A nanobody on the CdiA C-terminal domain, followed round by round

The surface that our binder covers is a patch of mostly nonpolar side chains on strands of the target, bordered by charged residues and by the flexible start of the chain. The target is the tRNA nuclease CdiA C-terminal domain-containing protein from Pseudoleptotrichia goodfellowii, and the binder is a nanobody, a single antibody domain that makes its contacts mainly through three loops, CDR1, CDR2 and CDR3. Every structure and every verdict on binding below is computed; none of it has been measured.

Target sequence: MYEGKSDIEVKPQGSYKGQQAADYGEKGSVRPDISVKKDGELVETYEVKNYNKENYNSMASKIGEQAIKRAEELPKTATQKIVIDTRGQKITKEIKESVIKKIIEKSNGKIKKENIIFME

Starting nanobody: QVQLVESGGSLVQPGGSLRLSCAASGRSLSNFLMGWFRQAPGKEREFVAAIVWIVGITNYADSAKGRFTLSRDNTKNTVYLQMNSLKPDDTAVYYCAAAPISAGRLTPETAAYWGQGTQVTVSS

In silico complex, binder last:
């Protein structure tokens, strides 16, 4: 066996309900795009969004609605994070600030500013 | 499908610094874990550091924490391993590797792609 293996594991499309792992498709479950576990415990989830900038208001509303529902079903140890893939678009500082504010607002603060990441 | 080319290996003095690069080509890295392993003579290949490309999170072996920093450049499809405070024990061939994100971890067993390796020698 090899040494130095990280205790971090990632899982695409993990399903959760009632603060625990759930079967895929179980009614009322949530399914983050990427789950990150450390020492077997879910610590972070990531949503990756690739919207045209003209649709950022709709994107932010959807992110907010999902974040509220996910806060009910994910383990309390998990932090929700958002990746906004802007590659191929010109995104101004003003647009970034506007979308950040709307996500925080629509999520009732479940998503904090430091948890919104722009992929450029 | 994915080709990995390491560079930057050199002879350095103890306490010195070195930056390794791994340029990837062939396809988008968005669905990959990427990182570095190293192998000293007579030893097994050991994990150094990995990054989850799309989200940018990194993790490090205990031997690397606090001294090494892994980063990526999306425009160049390149990962960098910045190595500081180098010790003779860091002498090894350093290999870049990539695994699909569905593998969950970057390990020698999950890695689908490997570079040829670049030699780092810390004088002793």
């Amino acid at each position: 066996m090899y040494e130095g293996k990280s205790d971090i594991e990632v899982k695409p499309q993990g399903s959760y309900k009632g603060q625990q792992a759930a079967d895929y498709g179980e009614k009322g479950s949530v399914r983050p795009d990427i789950s990150v576990k450390k020492d077997g415990e879910l610590v972070e989830t990531y949503e990756v969004k690739n919207y045209n900038k003209e649709n950022y208001n709709s994107m932010a509303s959807k992110i907010g609605e999902q974040a509220i529902k996910r806060a009910e079903e994910l383990p309390k140890t998990a932090t929700q994070k958002i990746v906004i893939d802007t590659r191929g678009q010109k995104i101004t500082k003003e647009i970034k600030e506007s979308v950040i504010k709307k996500i925080i607002e629509k999520s009732n603060g479940k998503i904090k500013k430091e948890n919104i990441i722009f992929m450029e | 499908q994915v080709q990995l080319v390491e560079s930057g290996g050199s002879l350095v003095q103890p306490g010195g610094s070195l930056r390794l690069s791994c340029a990837a080509s062939g396809r988008s890295l968005s669905n990959f874990l990427m990182g570095w392993f190293r192998q000293a003579p007579g030893k097994e290949r050991e994990f150094v550091a990995a990054i989850v490309w799309i989200v940018g999170i990194t993790n490090y072996a205990d031997s690397a924490k606090g001294r090494f920093t892994l980063s990526r450049d999306n425009t160049k499809n390149t990962v960098y391993l910045q190595m500081n405070s180098l010790k003779p024990d860091d002498t090894a061939v350093y290999y870049c590797a990539a695994a699909p994100i569905s593998a969950g971890r970057l390990t020698p067993e999950t890695a689908a792609y490997w570079g040829q390796g670049t030699q780092v020698t810390v004088s002793s």

Residues are numbered sequentially along each chain as shown, not by an antibody scheme. In the starting model, CDR2 covers the nonpolar middle of the patch: the binder's Ile54 rests against the target's Val48 and Met119, Val55 against Tyr46 and Val83, and Ile57 against Val36 and Tyr46. Asn59 hydrogen-bonds to the target's Ser6 and touches Ile8. In CDR3, the backbone of Gly104 pairs with the backbone of the target's Val10, and Arg105 forms a salt bridge with Glu9, though it also sits near the like-charged Lys5. In CDR1, Ser30 hydrogen-bonds to the target's Arg87. Each round changes one or more binder residues in the parent sequence, meaning the best design so far, and compares the result with that parent.

The first round tests L106V in CDR3, which trims one nonpolar side chain to a slightly smaller one. The substitution is predicted to leave binding about level, and the parent sequence stays as it was. Leu106 makes only marginal contact with the target's Tyr2, and Val106 makes no lasting contact at all. With so little touching the target beforehand, there is probably little to lose.

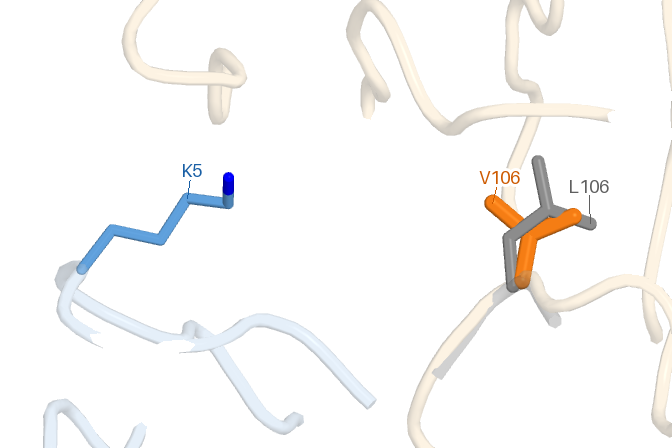
Close-up of L106V, with the old side chain in gray, the new one in orange and the target's Lys5 in blue. In every panel, a dashed line is a polar contact in that particular model; the text goes by what most predictions agree on, which may be fewer bonds.

The second round tests A103S, also in CDR3, which adds a small polar group. Again binding is predicted to hold about steady, and the parent is unchanged. Neither Ala103 nor Ser103 has a steady contact with the target, which probably explains why the difference in polarity hardly registers.

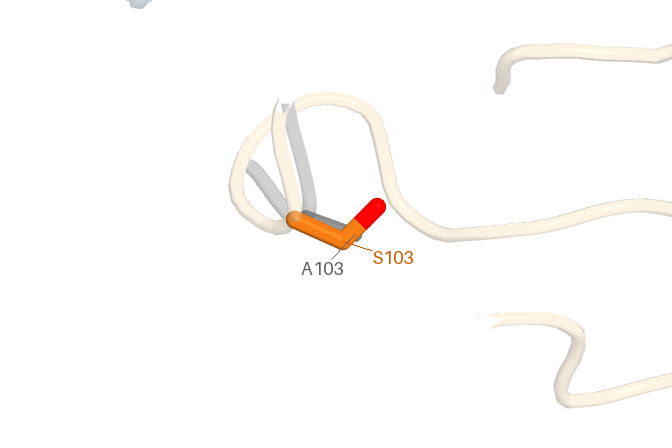
Close-up of A103S, where no target residue is close enough to be drawn.

Round three returns to position 106 with L106W, putting a large aromatic side chain where Leu stood. The result is a large predicted loss, and the substitution is not kept. The model gives no trustworthy placement for this variant, so its contacts cannot be read. Since Val was tolerated here, the bulk of Trp is a reasonable suspect, but that is an inference.

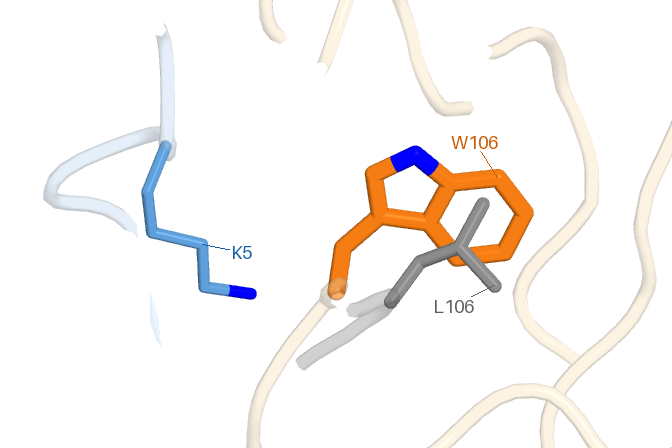
Close-up of L106W, with the variant laid onto the earlier design's pose and the target's Lys5 drawn.

Round four moves to CDR2 with I57Y, exchanging a branched nonpolar side chain for an aromatic one that carries a hydroxyl. It is predicted to boost binding, and Tyr57 is carried forward into the parent sequence. Ile57 rested against the target's Val36 and Tyr46; Tyr57 lies against Ile8, Val36 and Glu44. Nearby, the binder's Val52 gains contact with Val10, while Thr107 loses its contact with Tyr2. The larger ring probably helps by reaching more of this mixed surface, where nonpolar residues sit beside an acidic one.

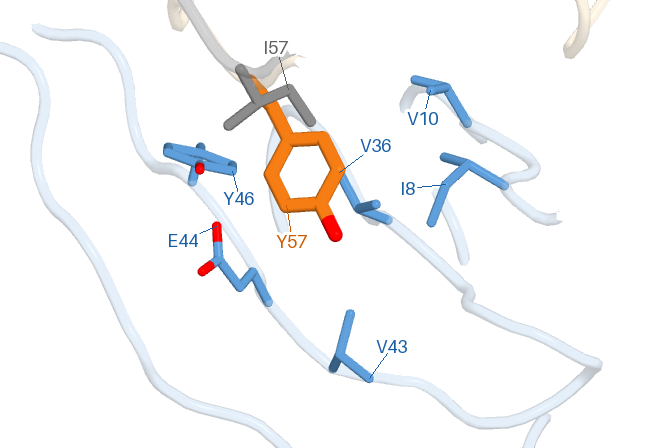
Close-up of I57Y, with the target's Ile8, Val10, Val36, Val43, Glu44 and Tyr46 drawn.

Round five tests N59Y, two positions along in CDR2, replacing a small polar side chain with an aromatic one. This too brings a predicted gain, and Tyr59 joins the parent. Asn59 hydrogen-bonded to the target's Ser6 and touched Ile8. Tyr59 gives up that hydrogen bond but lies against both residues. The likely reason is that a broad ring covers Ile8 better than a short amide does, which more than repays the lost bond.

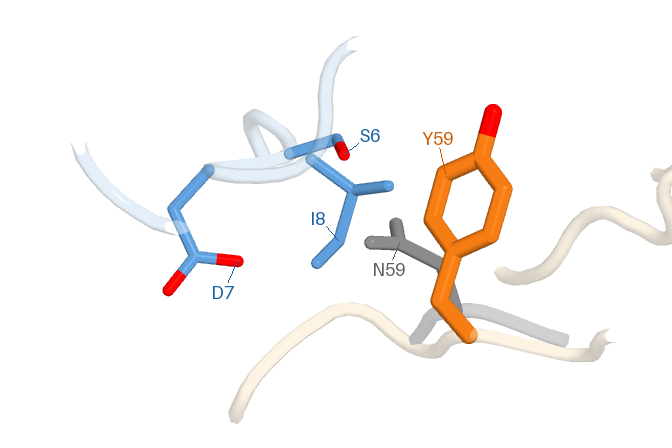
Close-up of N59Y, with the target's Ser6, Asp7 and Ile8 drawn.

Round six makes four changes together: S30D + F32Y + L33I + S102K, three in CDR1 and one in CDR3. The set is predicted to boost binding, and all four enter the parent sequence. The clearest new contact is at position 30, where Ser's hydrogen bond to the target's Arg87 becomes a salt bridge from Asp30, although Asp30 also lies near the like-charged Asp85. Ile33 keeps Leu33's contact with Val10, Tyr32 has no steady contact, and Lys102 touches Pro12 as marginally as Ser102 did. Elsewhere, the binder's Arg72 rests against Met119, Ile101 moves from Val10 to Pro12, and the side chain of Arg105 loses hydrogen bonds to the backbone of Ser6 and Ile8. Pairing an acid with Arg87 is a plausible source of the gain, but no round separates the four, so none can take the credit alone.

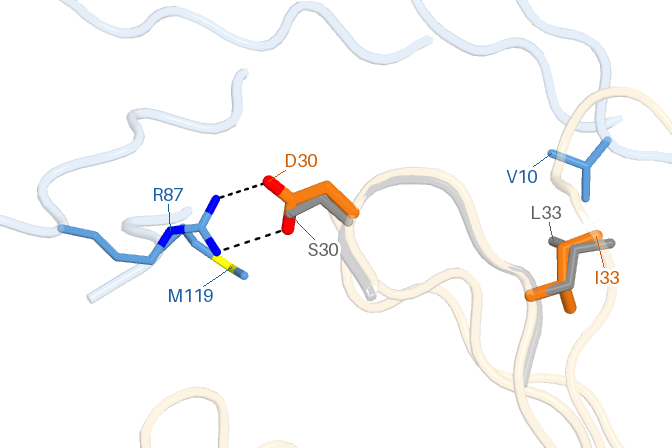
Close-up of S30D and L33I, with the target's Val10, Arg87 and Met119 drawn.

Round seven goes back to position 57 with Y57W, exchanging one aromatic side chain for a larger one. It is predicted to diminish binding by a wide margin, and Tyr57 stays. In the parent, Tyr57 now lies against the target's Val36, Glu44 and Tyr46. The Trp variant has no reliable modelled placement, so there are no new contacts to compare. Trp may simply be too big for this spot.

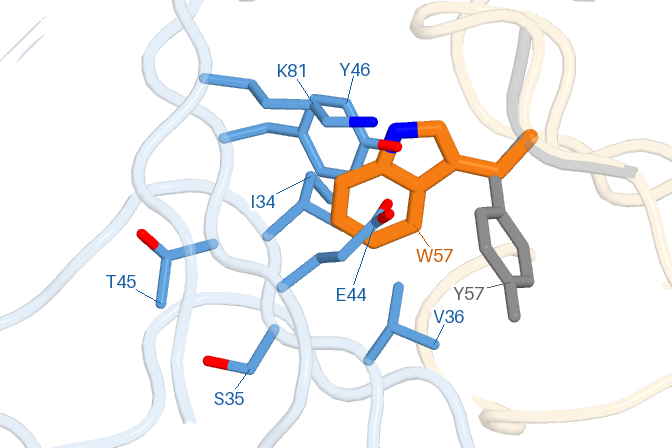
Close-up of Y57W, with the variant laid onto the earlier design's pose and the target's Ile34, Ser35, Val36, Glu44, Thr45, Tyr46 and Lys81 drawn.

Round eight tests T107S in CDR3, a small trim that keeps the hydroxyl. Binding is predicted to stay about the same, and the parent keeps Thr107. Neither side chain makes steady contact with the target, so there is little for the change to disturb.

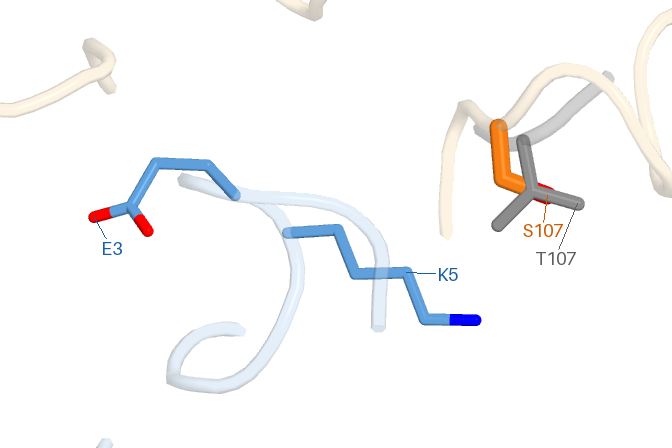
Close-up of T107S, with the target's Glu3 and Lys5 drawn.

Round nine tests Y59G, which removes the whole side chain at position 59 of CDR2. The outcome is a predicted loss, and Tyr59 stays. Tyr59 rests against the target's Ile8, whereas Gly59 only grazes Asp7 and Ile8. Arg105 regains a side-chain hydrogen bond to the backbone of Ile8, but the binder's Asn74 loses its hydrogen bond to Arg87. Losing the ring's nonpolar contact is the simplest explanation.

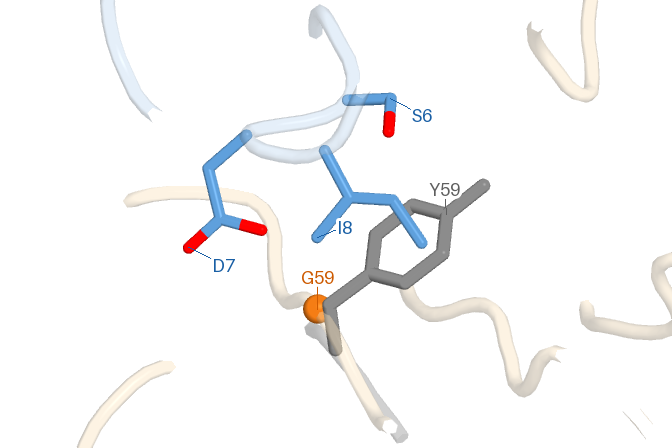
Close-up of Y59G, with the target's Ser6, Asp7 and Ile8 drawn.

Round ten combines V52E + I54V + Y57F in CDR2 with G104Y in CDR3. Together they are predicted to diminish binding greatly, and none is kept. The contacts do not explain this. Glu52 still touches Val10, Val54 still touches Val48, and Phe57 reaches Ile8 and Val10 as well as Val36, Glu44 and Tyr46. Tyr104 keeps the backbone hydrogen bond to Val10 and adds contact with Glu9, Lys11 and Pro12. On the other side of the ledger, Ile33 loses Val10. Placing the charge of Glu52 against nonpolar Val10 is one possible cost, but the set cannot be untangled.

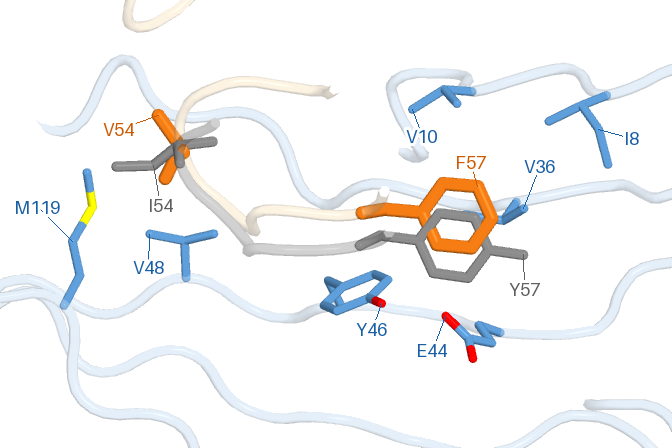
Close-up of Y57F and I54V, with the target's Ile8, Val10, Val36, Glu44, Tyr46, Val48 and Met119 drawn.

Round eleven combines I33F in CDR1, V52P in CDR2, and I101L + G104H in CDR3. The set gives a predicted loss, and the parent is unchanged. Phe33 and Pro52 both still touch the target's Val10, and His104 keeps the backbone hydrogen bond to Val10 while reaching Glu9 and Lys11. Leu101, however, has only marginal contact where Ile101 rested against Pro12, Val55 trades Val83 for Ile34, and Asn74 loses its hydrogen bond to Arg87. These weakened contacts may contribute, though the blame cannot be assigned to any one substitution.

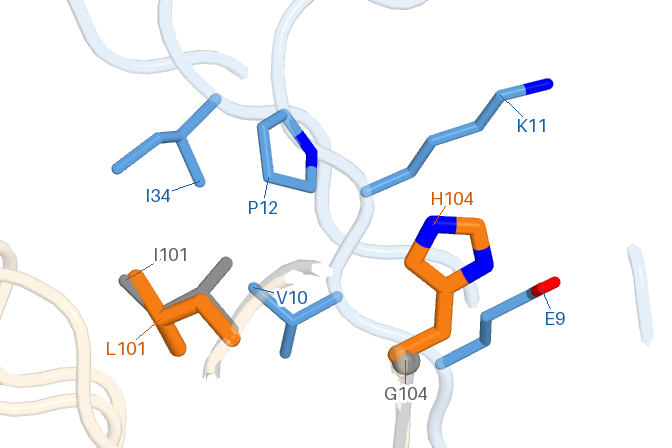
Close-up of G104H and I101L, with the target's Glu9, Val10, Lys11, Pro12 and Ile34 drawn.

Round twelve combines I54L + V55Y in CDR2 with G104P + E109V in CDR3. It brings a large predicted loss, and nothing is carried forward. In the parent, Ile54 touches the target's Val48, Val55 touches Tyr46 and Val83, Gly104 supplies its backbone hydrogen bond to Val10, and Glu109 has no steady contact. The model does not place the variant with confidence, so what becomes of these contacts is unknown, and this round alone cannot say which change matters.

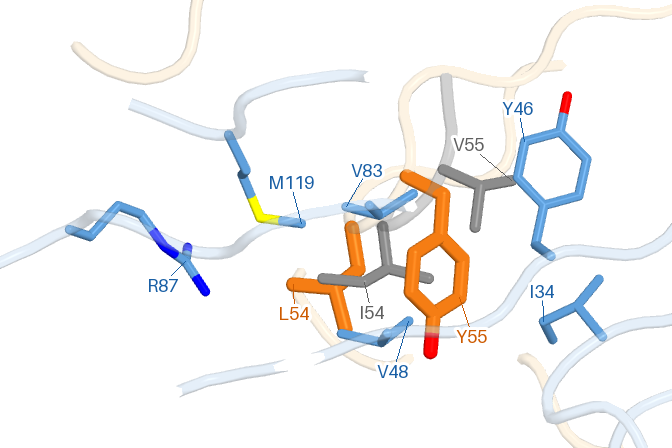
Close-up of V55Y and I54L, with the target's Ile34, Tyr46, Val48, Val83, Arg87 and Met119 drawn.

Round thirteen takes V55Y by itself, a small nonpolar side chain in CDR2 giving way to a large aromatic one. Alone, it is still predicted to diminish binding by a wide margin, so Val55 stays. That makes it enough to account for a large loss in the previous set, without clearing its companions. Tyr55 touches the target's Ile34, Tyr46 and Val48 but gives up Val83, and Asn74 loses its hydrogen bond to Arg87. The added size probably suits this nonpolar spot poorly.

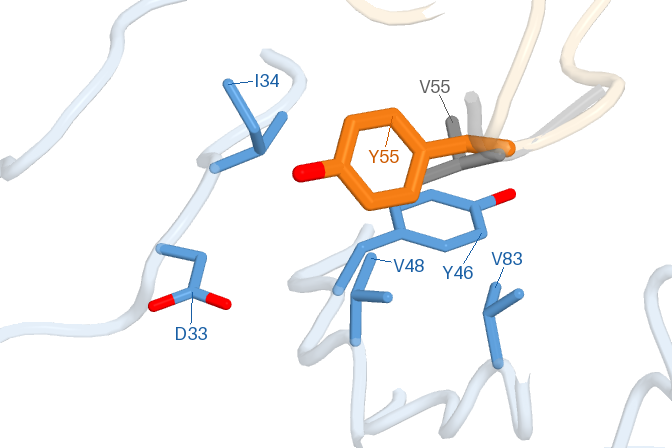
Close-up of V55Y, with the target's Asp33, Ile34, Tyr46, Val48 and Val83 drawn.

Round fourteen tests Y57T in CDR2, replacing the ring with a short polar side chain. This is a large predicted loss, and Tyr57 remains. Thr57 hydrogen-bonds to the target's Glu44 and Tyr46 and still touches Tyr46, but it no longer reaches Val36. Hydrogen bonds here seem unable to make up for the missing ring.

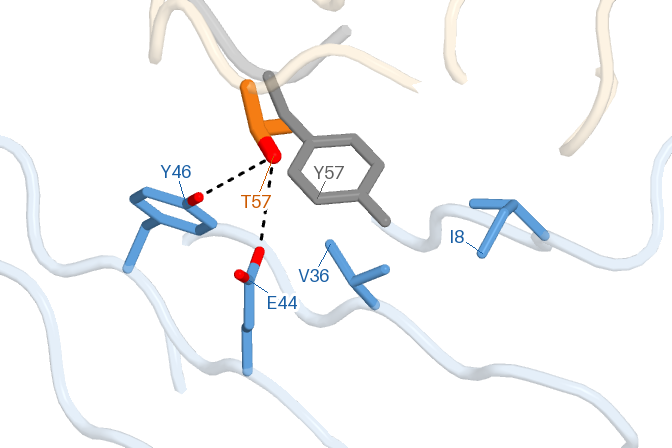
Close-up of Y57T, with the target's Ile8, Val36, Glu44 and Tyr46 drawn.

Round fifteen tests Y57V at the same position, this time with a short nonpolar side chain. Binding is again predicted to fall greatly, and the parent is unchanged. Val57 touches only the target's Tyr46, losing Val36 and Glu44; Ile33 also loses Val10, and Arg72 loses Met119. Being nonpolar is evidently not sufficient in the model; size appears to matter too.

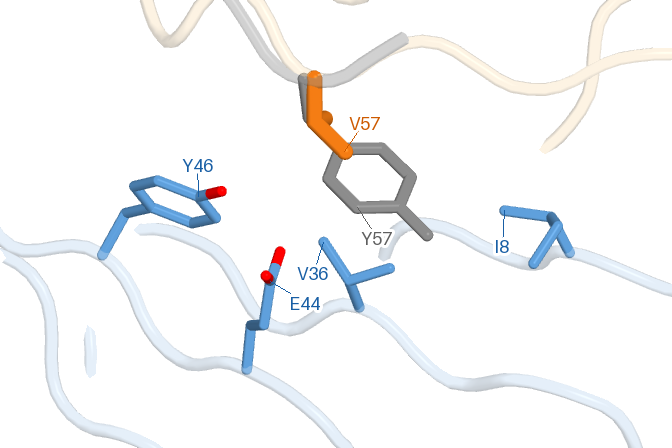
Close-up of Y57V, with the target's Ile8, Val36, Glu44 and Tyr46 drawn.

Round sixteen tests T107K in CDR3, introducing a long, positively charged side chain. Binding is predicted to remain about level, and Thr107 stays. Neither Thr107 nor Lys107 makes steady contact with the target, so the new charge seems to find no firm partner.

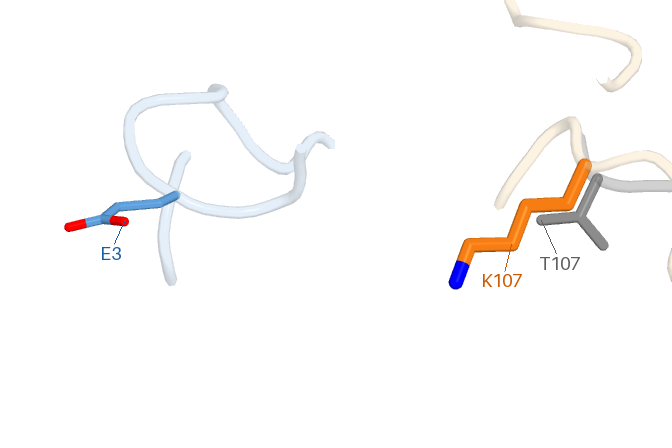
Close-up of T107K, with the target's Glu3 drawn.

The best design overall is therefore the parent that emerged from round six, carrying I57Y, N59Y and S30D + F32Y + L33I + S102K. Its predicted gain over the starting nanobody is large, and the model is confident of its interface.

Best design: QVQLVESGGSLVQPGGSLRLSCAASGRSLDNYIMGWFRQAPGKEREFVAAIVWIVGYTYYADSAKGRFTLSRDNTKNTVYLQMNSLKPDDTAVYYCAAAPIKAGRLTPETAAYWGQGTQVTVSS

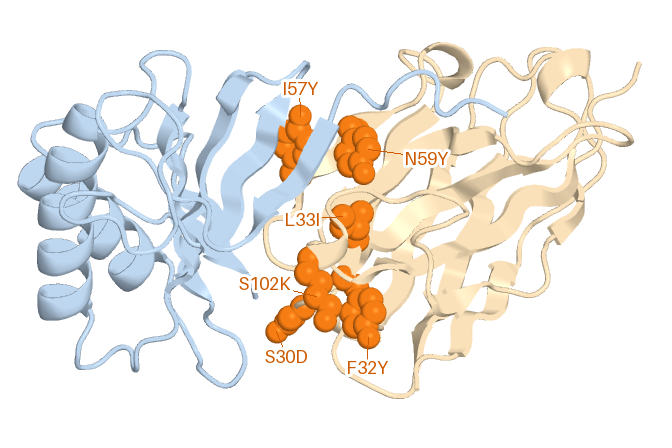
The whole final complex, with the target in pale blue, the binder in pale orange and the side chains that differ from the start as orange spheres.

What does this target want from a binder? The predictions favor a CDR2 that fits its nonpolar strands closely. Position 57 is the most thoroughly tested: Tyr, lying against Val36, Glu44 and Tyr46, is preferred to Ile, while Val, Thr and Trp all fare far worse. A mid-sized aromatic therefore looks best, though Phe was tried only within a losing set, so the value of the hydroxyl remains open. Position 59 also favors Tyr, over both Asn and Gly, to cover Ile8. Position 55 favors a compact nonpolar Val against Tyr46 and Val83, and Tyr is best avoided there.

Around this center, an acid at position 30 to meet Arg87 is a sensible choice, but its support comes from a group of four. Keeping Gly104, with its backbone hydrogen bond to Val10, and nonpolar residues at 33, 52, 54 and 101 is also prudent, although the alternatives there that lost were tested only in combination. Arg105, in its salt bridge with Glu9, was never varied. At 103 and 107, small changes alter little in the predictions, and 106 accepts Val as readily as Leu but not Trp. The broad lesson is to match side-chain size to each spot: an added ring is predicted to help at 57 and 59, and to hurt at 55 and 106.